Client: The target is a RelE family toxin from Chitinophagaceae.

Target sequence: MSYQVVFQSEAVIDTQTAFEWYEQQRSGLGYELIEEIEEALERLSRHPQHYSAPNQKYRKLRIKRFPYLIIFEIEDLKVIVIAVRRISQEPIH

Starting nanobody, numbered sequentially: QVQLVESGGALVQPGGSLRLSCAASGFTSTNLLMRWYRQAPGKEREWVAGMLLIDGTTSYEDSVKGRFTISRDDARNTVYLQMNSLKPEDTAVYYCNVRGRRNYWGQGTQVTVSS

In silico complex, binder last:
Amino acid sequence: MSYQVVFQSEAVIDTQTAFEWYEQQRSGLGYELIEEIEEALERLSRHPQHYSAPNQKYRKLRIKRFPYLIIFEIEDLKVIVIAVRRISQEPIH
Amino acid sequence: QVQLVESGGALVQPGGSLRLSCAASGFTSTNLLMRWYRQAPGKEREWVAGMLLIDGTTSYEDSVKGRFTISRDDARNTVYLQMNSLKPEDTAVYYCNVRGRRNYWGQGTQVTVSS
């Protein structure tokens, strides 16, 4: 059984923004980020309920190598990617 | 499984144009990248252009910027590489590439730019 992955518009913008930022740091690095996101999405498409969210509607998955989370929810046979967000190391005031 | 078939390679004169096609099947909603690579005789395979499939964002290697355009036709599951102002240095076998669980390549299409 495989879930269909769907990006909400905010998650599309998040992904594009992250890609472009890493491409500005080093040509090709943005593609490496997207490859790690693809690998994470492959895992989500097969076993999305592995990532529990008992008190919240949406779930989180940390991708490899990069400080980013995929924020998603499950709806029927779909994984809805709500956001792709950088993990903050500093408090937000 | 993803299957990719390139076509459209030909012999063309310098300054000419070609459009390459990559017919794809087996795409899933987790495939986010489509890329074109090329390999000239005696050289390593090099990246040429790429597209983010979720929004169509494109990027290009410096030597082809302004001359090559990557695009897609979702109805036909086909990605294109429009190549204009072709130079002898563009002579290579061109490959389309999709990465998912495995790195998927087509068999390539030969582009030759010569008088």

Consultant: All structures here are computer models, and the effects on binding are predicted from them rather than measured.

Client: The first design changes the binder's leucine 33 to alanine and arginine 102 to asparagine. Leu33, in CDR1, rests against the target's Tyr31 and Ile34, with a backbone hydrogen bond to Glu38. Arg102, in CDR3, has no lasting contact. Do these mutations weaken the interaction?

Consultant: No, the predicted interaction tightens, and this becomes the working design. Ala33 gives up only Ile34, and Asn102 stays free. The binder's Arg35 moves its salt bridge from Glu35 to Glu38, and its Trp47 reaches the target's Ser27 and Gly28. A smaller residue 33 may let the surfaces settle together, though either mutation could be responsible.

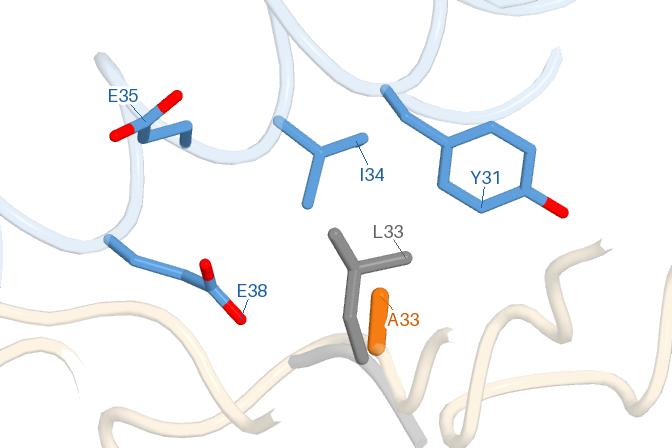
Leucine 33 to alanine beside Tyr31, Ile34, Glu35 and Glu38, with the old side chain gray, the new one orange and target residues blue. Throughout, dashed lines are the polar contacts of just the one model drawn; the text counts only contacts that most of the models share.

Client: Evaluate threonine 30 to alanine with asparagine 31 to tyrosine, both in CDR1. Thr30 lies against the target's Leu41 and Glu42 and hydrogen-bonds to the latter; Asn31 grazes Glu38.

Consultant: It probably underperforms the working design by a wide margin. Ala30 keeps only Leu41. The binder's new Tyr31 bonds to Glu42, but apparently cannot replace the threonine's combination of packing and a hydroxyl.

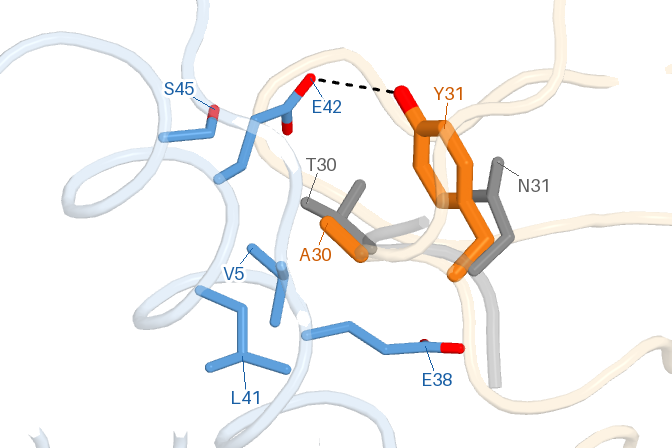
Threonine 30 to alanine and asparagine 31 to tyrosine, near the target's Leu41 and Glu42.

Client: Asparagine 31 to isoleucine alone, where Asn31 just brushes the target's Glu38: keep or toss?

Consultant: Toss; predicted binding worsens. Ile31 brushes Glu38 too. Elsewhere, the binder's Ser59 trades its hydrogen bond to the target's Tyr31 for simple contact, so any cost may be indirect.

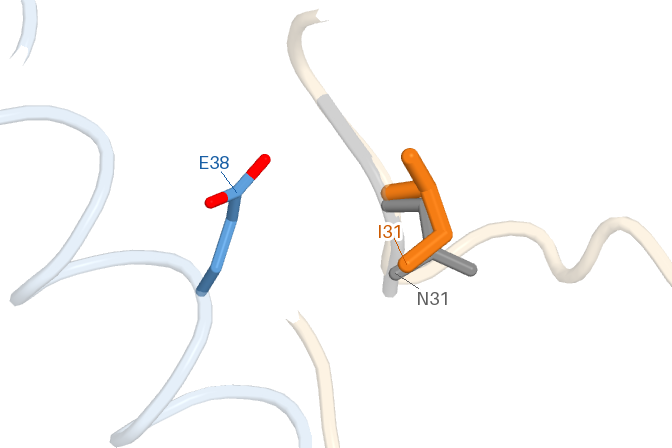
Asparagine 31 to isoleucine, beside the target's Glu38.

Client: In CDR2, Gly50 bonds through its backbone to the target's Tyr31, and Asp55 bonds to Gln16. True or false: glycine 50 to tyrosine with aspartate 55 to asparagine would cost binding.

Consultant: True, much of the predicted binding is lost. Asn55 keeps the Gln16 bond. Tyr50 presses on the target's Tyr31 and Ile34 but loses the backbone bond, while the binder's Ala33 and Trp47 shed contacts. I suspect the ring crowds the space the target's tyrosine needs.

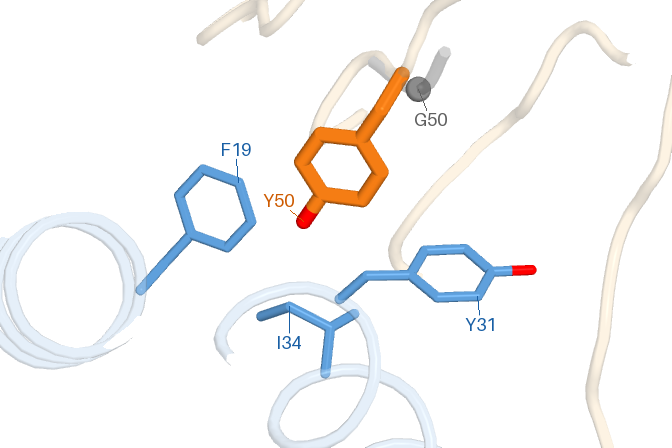
Glycine 50 to tyrosine, with the target's Phe19, Tyr31 and Ile34.

Client: Ser29, in CDR1, touches the target's Val5 and hydrogen-bonds to its backbone. Ile54, in CDR2, touches Thr15. Does serine 29 to phenylalanine with isoleucine 54 to leucine weaken the interaction?

Consultant: Yes, it weakens sharply in the model. Leu54 still meets Thr15, and Phe29 lies on Gln4 and Val5, but has no hydroxyl to bond with that strand's backbone. That is the likelier cause.

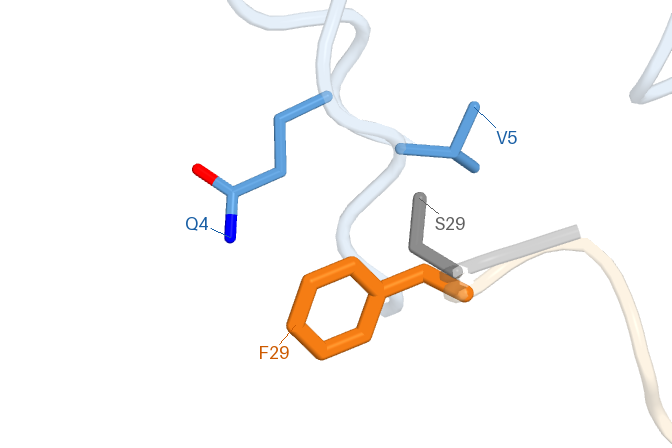
Serine 29 to phenylalanine, beside the target's Gln4 and Val5.

Client: How does serine 29 to leucine with leucine 52 to phenylalanine compare? Ser29 has that Val5 bond, and Leu52, in CDR2, nestles against the target's Phe19 and Ile34.

Consultant: It probably falls far below the working design. Leu29 loses the bond and hardly reaches the strand. Phe52 leaves Phe19 for Thr15 and Gln16, keeping Ile34, and the binder's Thr30 loses its Glu42 bond. Either larger side chain could be disturbing the fit.

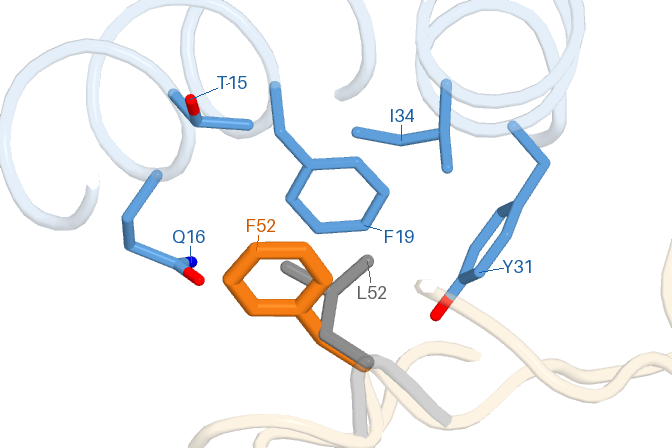
Leucine 52 to phenylalanine, among the target's Thr15, Gln16, Phe19, Tyr31 and Ile34.

Client: Ala33 touches the target's Tyr31 and makes a backbone bond to Glu38. Alanine 33 to phenylalanine: keep or toss?

Consultant: Toss; predicted binding is far worse. The model finds no reliable way to place this binder, so I cannot describe new contacts. There is presumably too little room for a ring here.

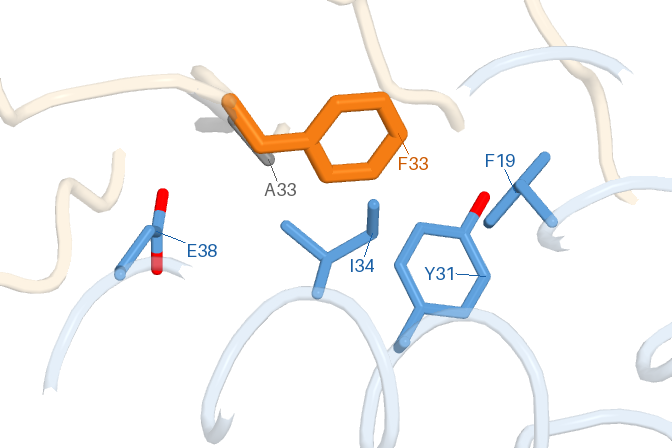
Alanine 33 to phenylalanine, with the target's Phe19, Tyr31, Ile34 and Glu38.

Client: Asp55 bonds to the target's Gln16, and Arg99, in CDR3, leans on Glu35 and forms a salt bridge with it. True or false: aspartate 55 to serine with arginine 99 to glycine would cost binding.

Consultant: False; it gains predicted binding, and both mutations enter the working design. Ser55 keeps the Gln16 bond, and the binder's Thr57 adds another. Gly99 only skims Glu35 and Glu38. An exposed salt bridge can be worth little once water is displaced and a long side chain immobilized, but the credit could belong to either mutation.

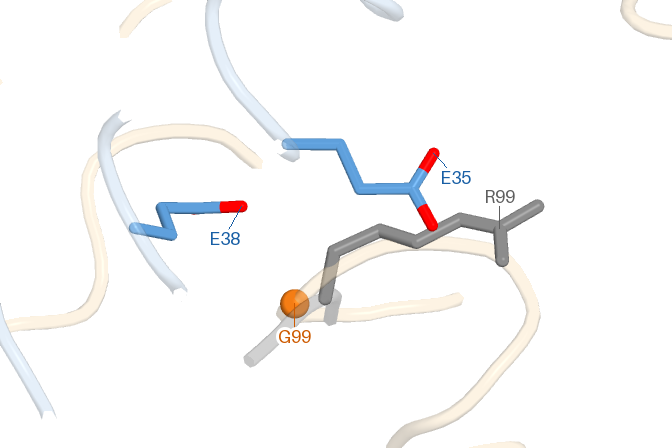
Arginine 99 to glycine, near the target's Glu35 and Glu38.

Client: Does asparagine 31 to arginine with glycine 99 to arginine weaken the interaction? Asn31 lightly touches the target's Glu38 and Glu42, and Gly99 its Glu35 and Glu38.

Consultant: Yes, the predicted interaction is much weaker. Arg99 forms a salt bridge with Glu38, but Arg31 finds no stable partner, and the binder's Thr30 loses both Leu41 and Glu42. Adding positive charge near this acidic helix seems not to repay disturbing CDR1.

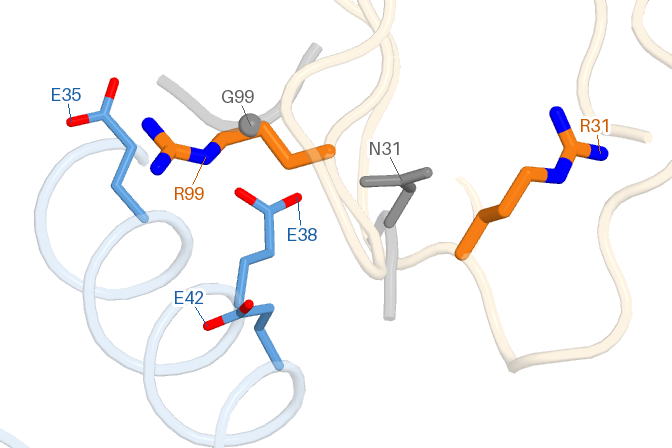
Glycine 99 to arginine and asparagine 31 to arginine, near the target's Glu35, Glu38 and Glu42.

Client: Evaluate serine 29 to proline with threonine 57 to isoleucine. Ser29 bonds to the target's Val5 backbone; Thr57, in CDR2, bonds to Gln16 and sits against it and Phe19.

Consultant: It probably does much worse than the working design. Pro29 and Ile57 keep the packing but lose both hydrogen bonds, and the binder's Ser55 also lets go of Gln16. Shape alone seems insufficient without the hydroxyls.

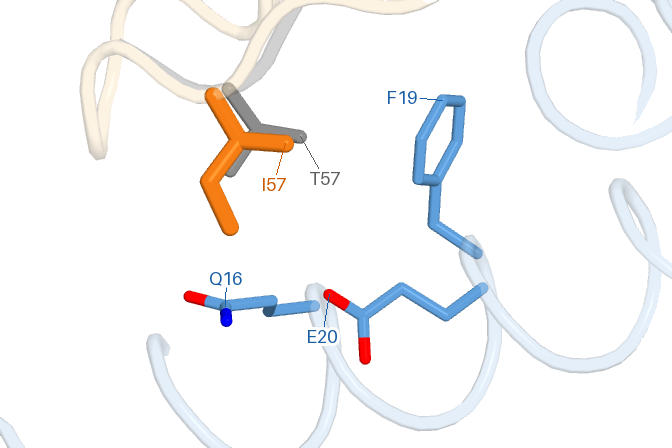
Threonine 57 to isoleucine, beside the target's Gln16, Phe19 and Glu20.

Client: Leu32, in CDR1, contacts the target's Phe7, Ile34, Ile37, Glu38 and Leu41, with a backbone bond to Glu38. Ser59, in CDR2, bonds to Glu23 and Tyr31. Leucine 32 to arginine with serine 59 to lysine: keep or toss?

Consultant: Toss; predicted binding drops. Arg32 keeps everything except Ile37, but brings a charge into a mostly greasy patch. Lys59 exchanges its hydrogen bonds for packing and a salt bridge to Glu20. Either trade could be unfavorable.

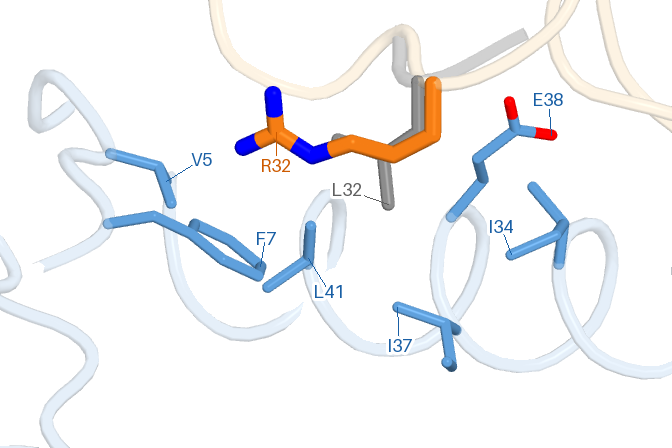
Leucine 32 to arginine, among the target's Val5, Phe7, Ile34, Ile37, Glu38 and Leu41.

Client: Asn103, in CDR3, scarcely reaches the target's Glu39. True or false: asparagine 103 to glycine would cost binding.

Consultant: False; predicted binding improves, and Gly103 joins the working design. It makes no lasting contact itself, but the binder's Asn102 now bonds to Glu39, and its framework Lys65 to the target's Ser27. Glycine's flexibility may let the loop position its neighbor better.

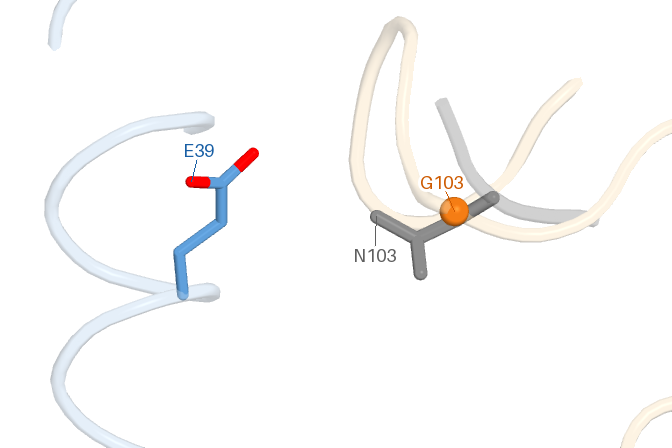
Asparagine 103 to glycine, near the target's Glu39.

Client: On this working design, does asparagine 31 to isoleucine weaken the interaction? Asn31 grazes the target's Glu38 and Glu42.

Consultant: No, the predicted interaction is essentially unaffected, and Asn31 stays. Ile31 grazes only Glu38. The same mutation was unfavorable earlier, so its effect seems to depend on the rest of the binder.

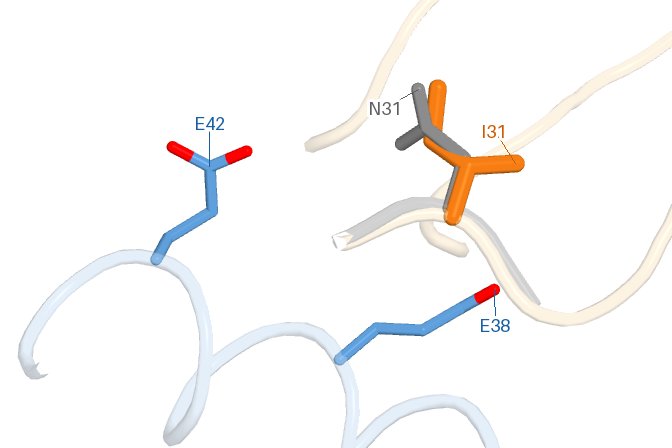
Asparagine 31 to isoleucine, near the target's Glu38 and Glu42.

Client: Evaluate arginine 35 to glutamine with leucine 52 to isoleucine. Arg35, in CDR1, forms a salt bridge with the target's Glu38 and bonds to its Tyr31 backbone. Leu52 meets Phe19 and Ile34.

Consultant: It probably trails the working design badly. Ile52 keeps those contacts and adds Tyr31, whereas Gln35 merely rests on Tyr31. The binder's Lys65, Arg101 and Asn102 lose hydrogen bonds too. The shorter, neutral glutamine likely cannot span the arginine's two partners.

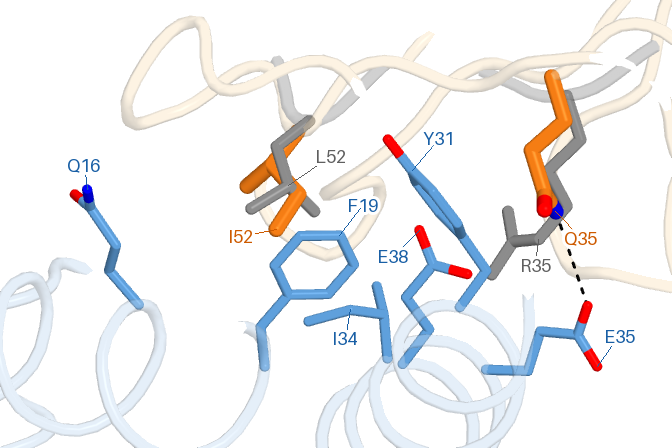
Leucine 52 to isoleucine and arginine 35 to glutamine, with the target's Phe19, Tyr31, Ile34 and Glu38.

Client: Thr30 touches the target's Leu41 and bonds to Glu42, while Gly99 skims Glu35, Glu38 and Glu39. Threonine 30 to phenylalanine with glycine 99 to lysine: keep or toss?

Consultant: Toss; predicted binding worsens. Phe30 extends to Val5 and Ser45, and Lys99 forms salt bridges with Glu39 and Glu42. But the binder's hydrogen bonds from Thr30 to Glu42 and Asn102 to Glu39 disappear, which may outweigh those additions.

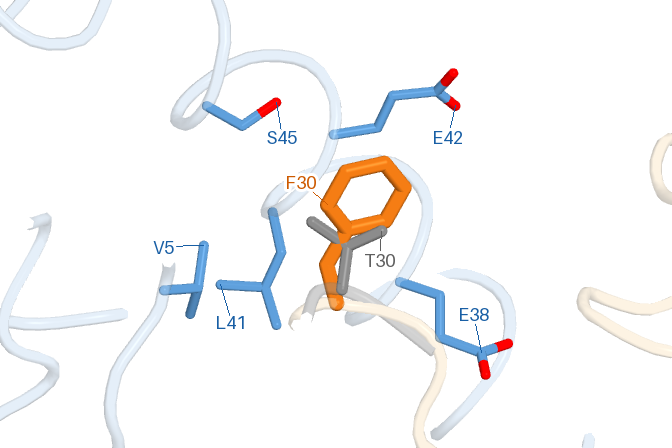
Threonine 30 to phenylalanine, with the target's Val5, Leu41, Glu42 and Ser45.

Client: True or false: leucine 52 to valine with glycine 99 to histidine would cost binding. Leu52 touches the target's Phe19 and Ile34, and Gly99 skims those same glutamates.

Consultant: True, the model loses binding. Val52 keeps Phe19 but swaps Ile34 for Tyr31. His99 bonds to the backbone of Glu38 and Glu39 and reaches Glu42. Valine may be too short, or histidine may constrain the loop; the contacts don't settle it.

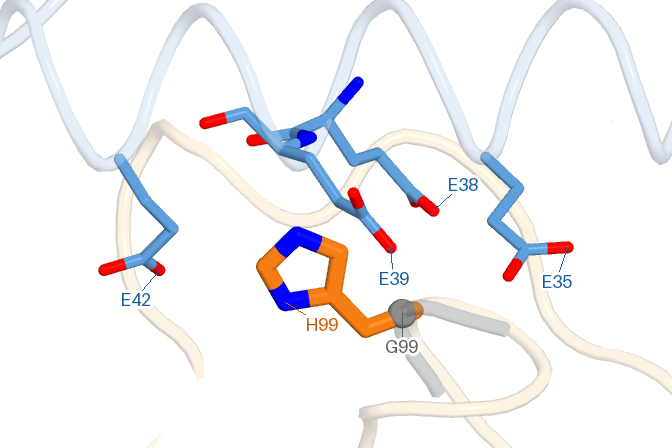
Glycine 99 to histidine, near the target's Glu35, Glu38, Glu39 and Glu42.

Client: Does leucine 52 to phenylalanine with threonine 57 to valine weaken the interaction? Leu52 and Thr57 share the target's Phe19. Leu52 also meets Ile34, and Thr57 bonds to Gln16 and, through its backbone, Tyr31.

Consultant: Yes, greatly, according to the prediction. Phe52 again abandons Phe19 for Thr15 and Gln16. Val57 retains Phe19 but neither hydrogen bond. Valine is shaped like threonine, so the missing hydroxyl is a suspect, alongside the bulky ring.

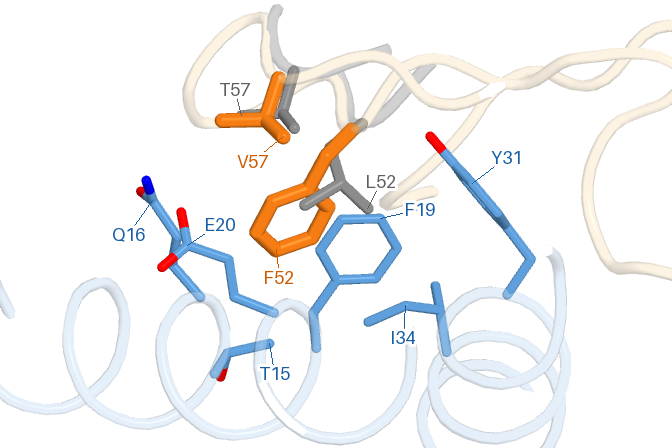
Leucine 52 to phenylalanine and threonine 57 to valine, with the target's Thr15, Gln16, Phe19, Tyr31 and Ile34.

Client: How does arginine 35 to leucine with glycine 99 to serine compare? Arg35 links the target's Glu38 and Tyr31 backbone, and Gly99 sits lightly by Glu35, Glu38 and Glu39.

Consultant: It probably underperforms the working design. Leu35 only lies against Tyr31, Ser99 makes just glancing contacts, and the binder's Lys65 and Asn102 lose their bonds. As with glutamine, losing the arginine's polar links is a plausible cause.

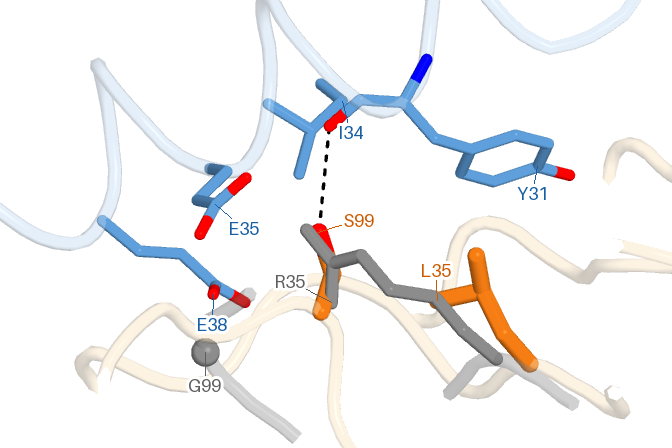
Arginine 35 to leucine and glycine 99 to serine, with the target's Tyr31, Ile34, Glu35 and Glu38.

Client: Which design is best overall, and what does this target want?

Consultant: The best carries Ala33, Ser55, Gly99, Asn102 and Gly103. It is predicted to bind far better than the start, with a confidently modelled interface.

Final sequence: QVQLVESGGALVQPGGSLRLSCAASGFTSTNLAMRWYRQAPGKEREWVAGMLLISGTTSYEDSVKGRFTISRDDARNTVYLQMNSLKPEDTAVYYCNVGGRNGYWGQGTQVTVSS

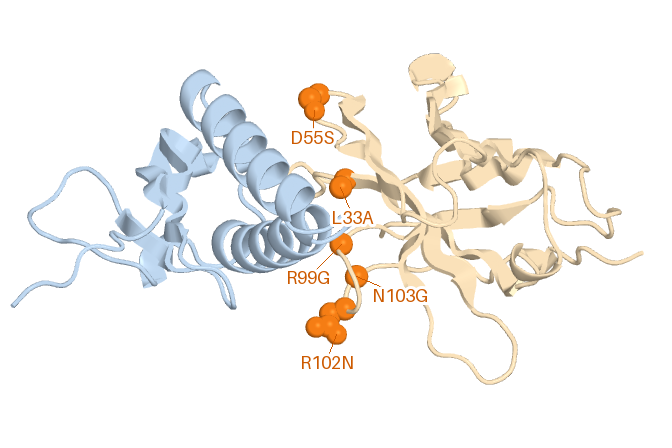
The final complex, with the target pale blue, the binder pale orange and side chains that differ from the start as orange spheres.

Consultant: The predictions favor a close fit held by well-placed hydrogen bonds, though paired mutations leave many individual contributions uncertain. The binder's Leu32 fills the hydrophobic patch of the target's Phe7, Ile34, Ile37 and Leu41, and Leu52 spans Phe19 and Ile34. Small residues at binder positions 33 and 50 leave room for the target's Tyr31, with the framework's Trp47 alongside.

Around that core, they favor hydroxyls on the binder: Ser29 for the Val5 backbone, Thr30 for Glu42, Ser55 and Thr57 for Gln16, and Ser59 for Glu23. Arg35 supplies the salt bridge to the target's Glu38. In CDR3, they favor glycines at 99 and 103, with Asn102 reaching the target's Glu39.

They argue against aromatic rings at binder positions 33, 50 and 52, against trading those hydroxyls for hydrophobic groups, and against adding positive charge simply because the target's helix is acidic.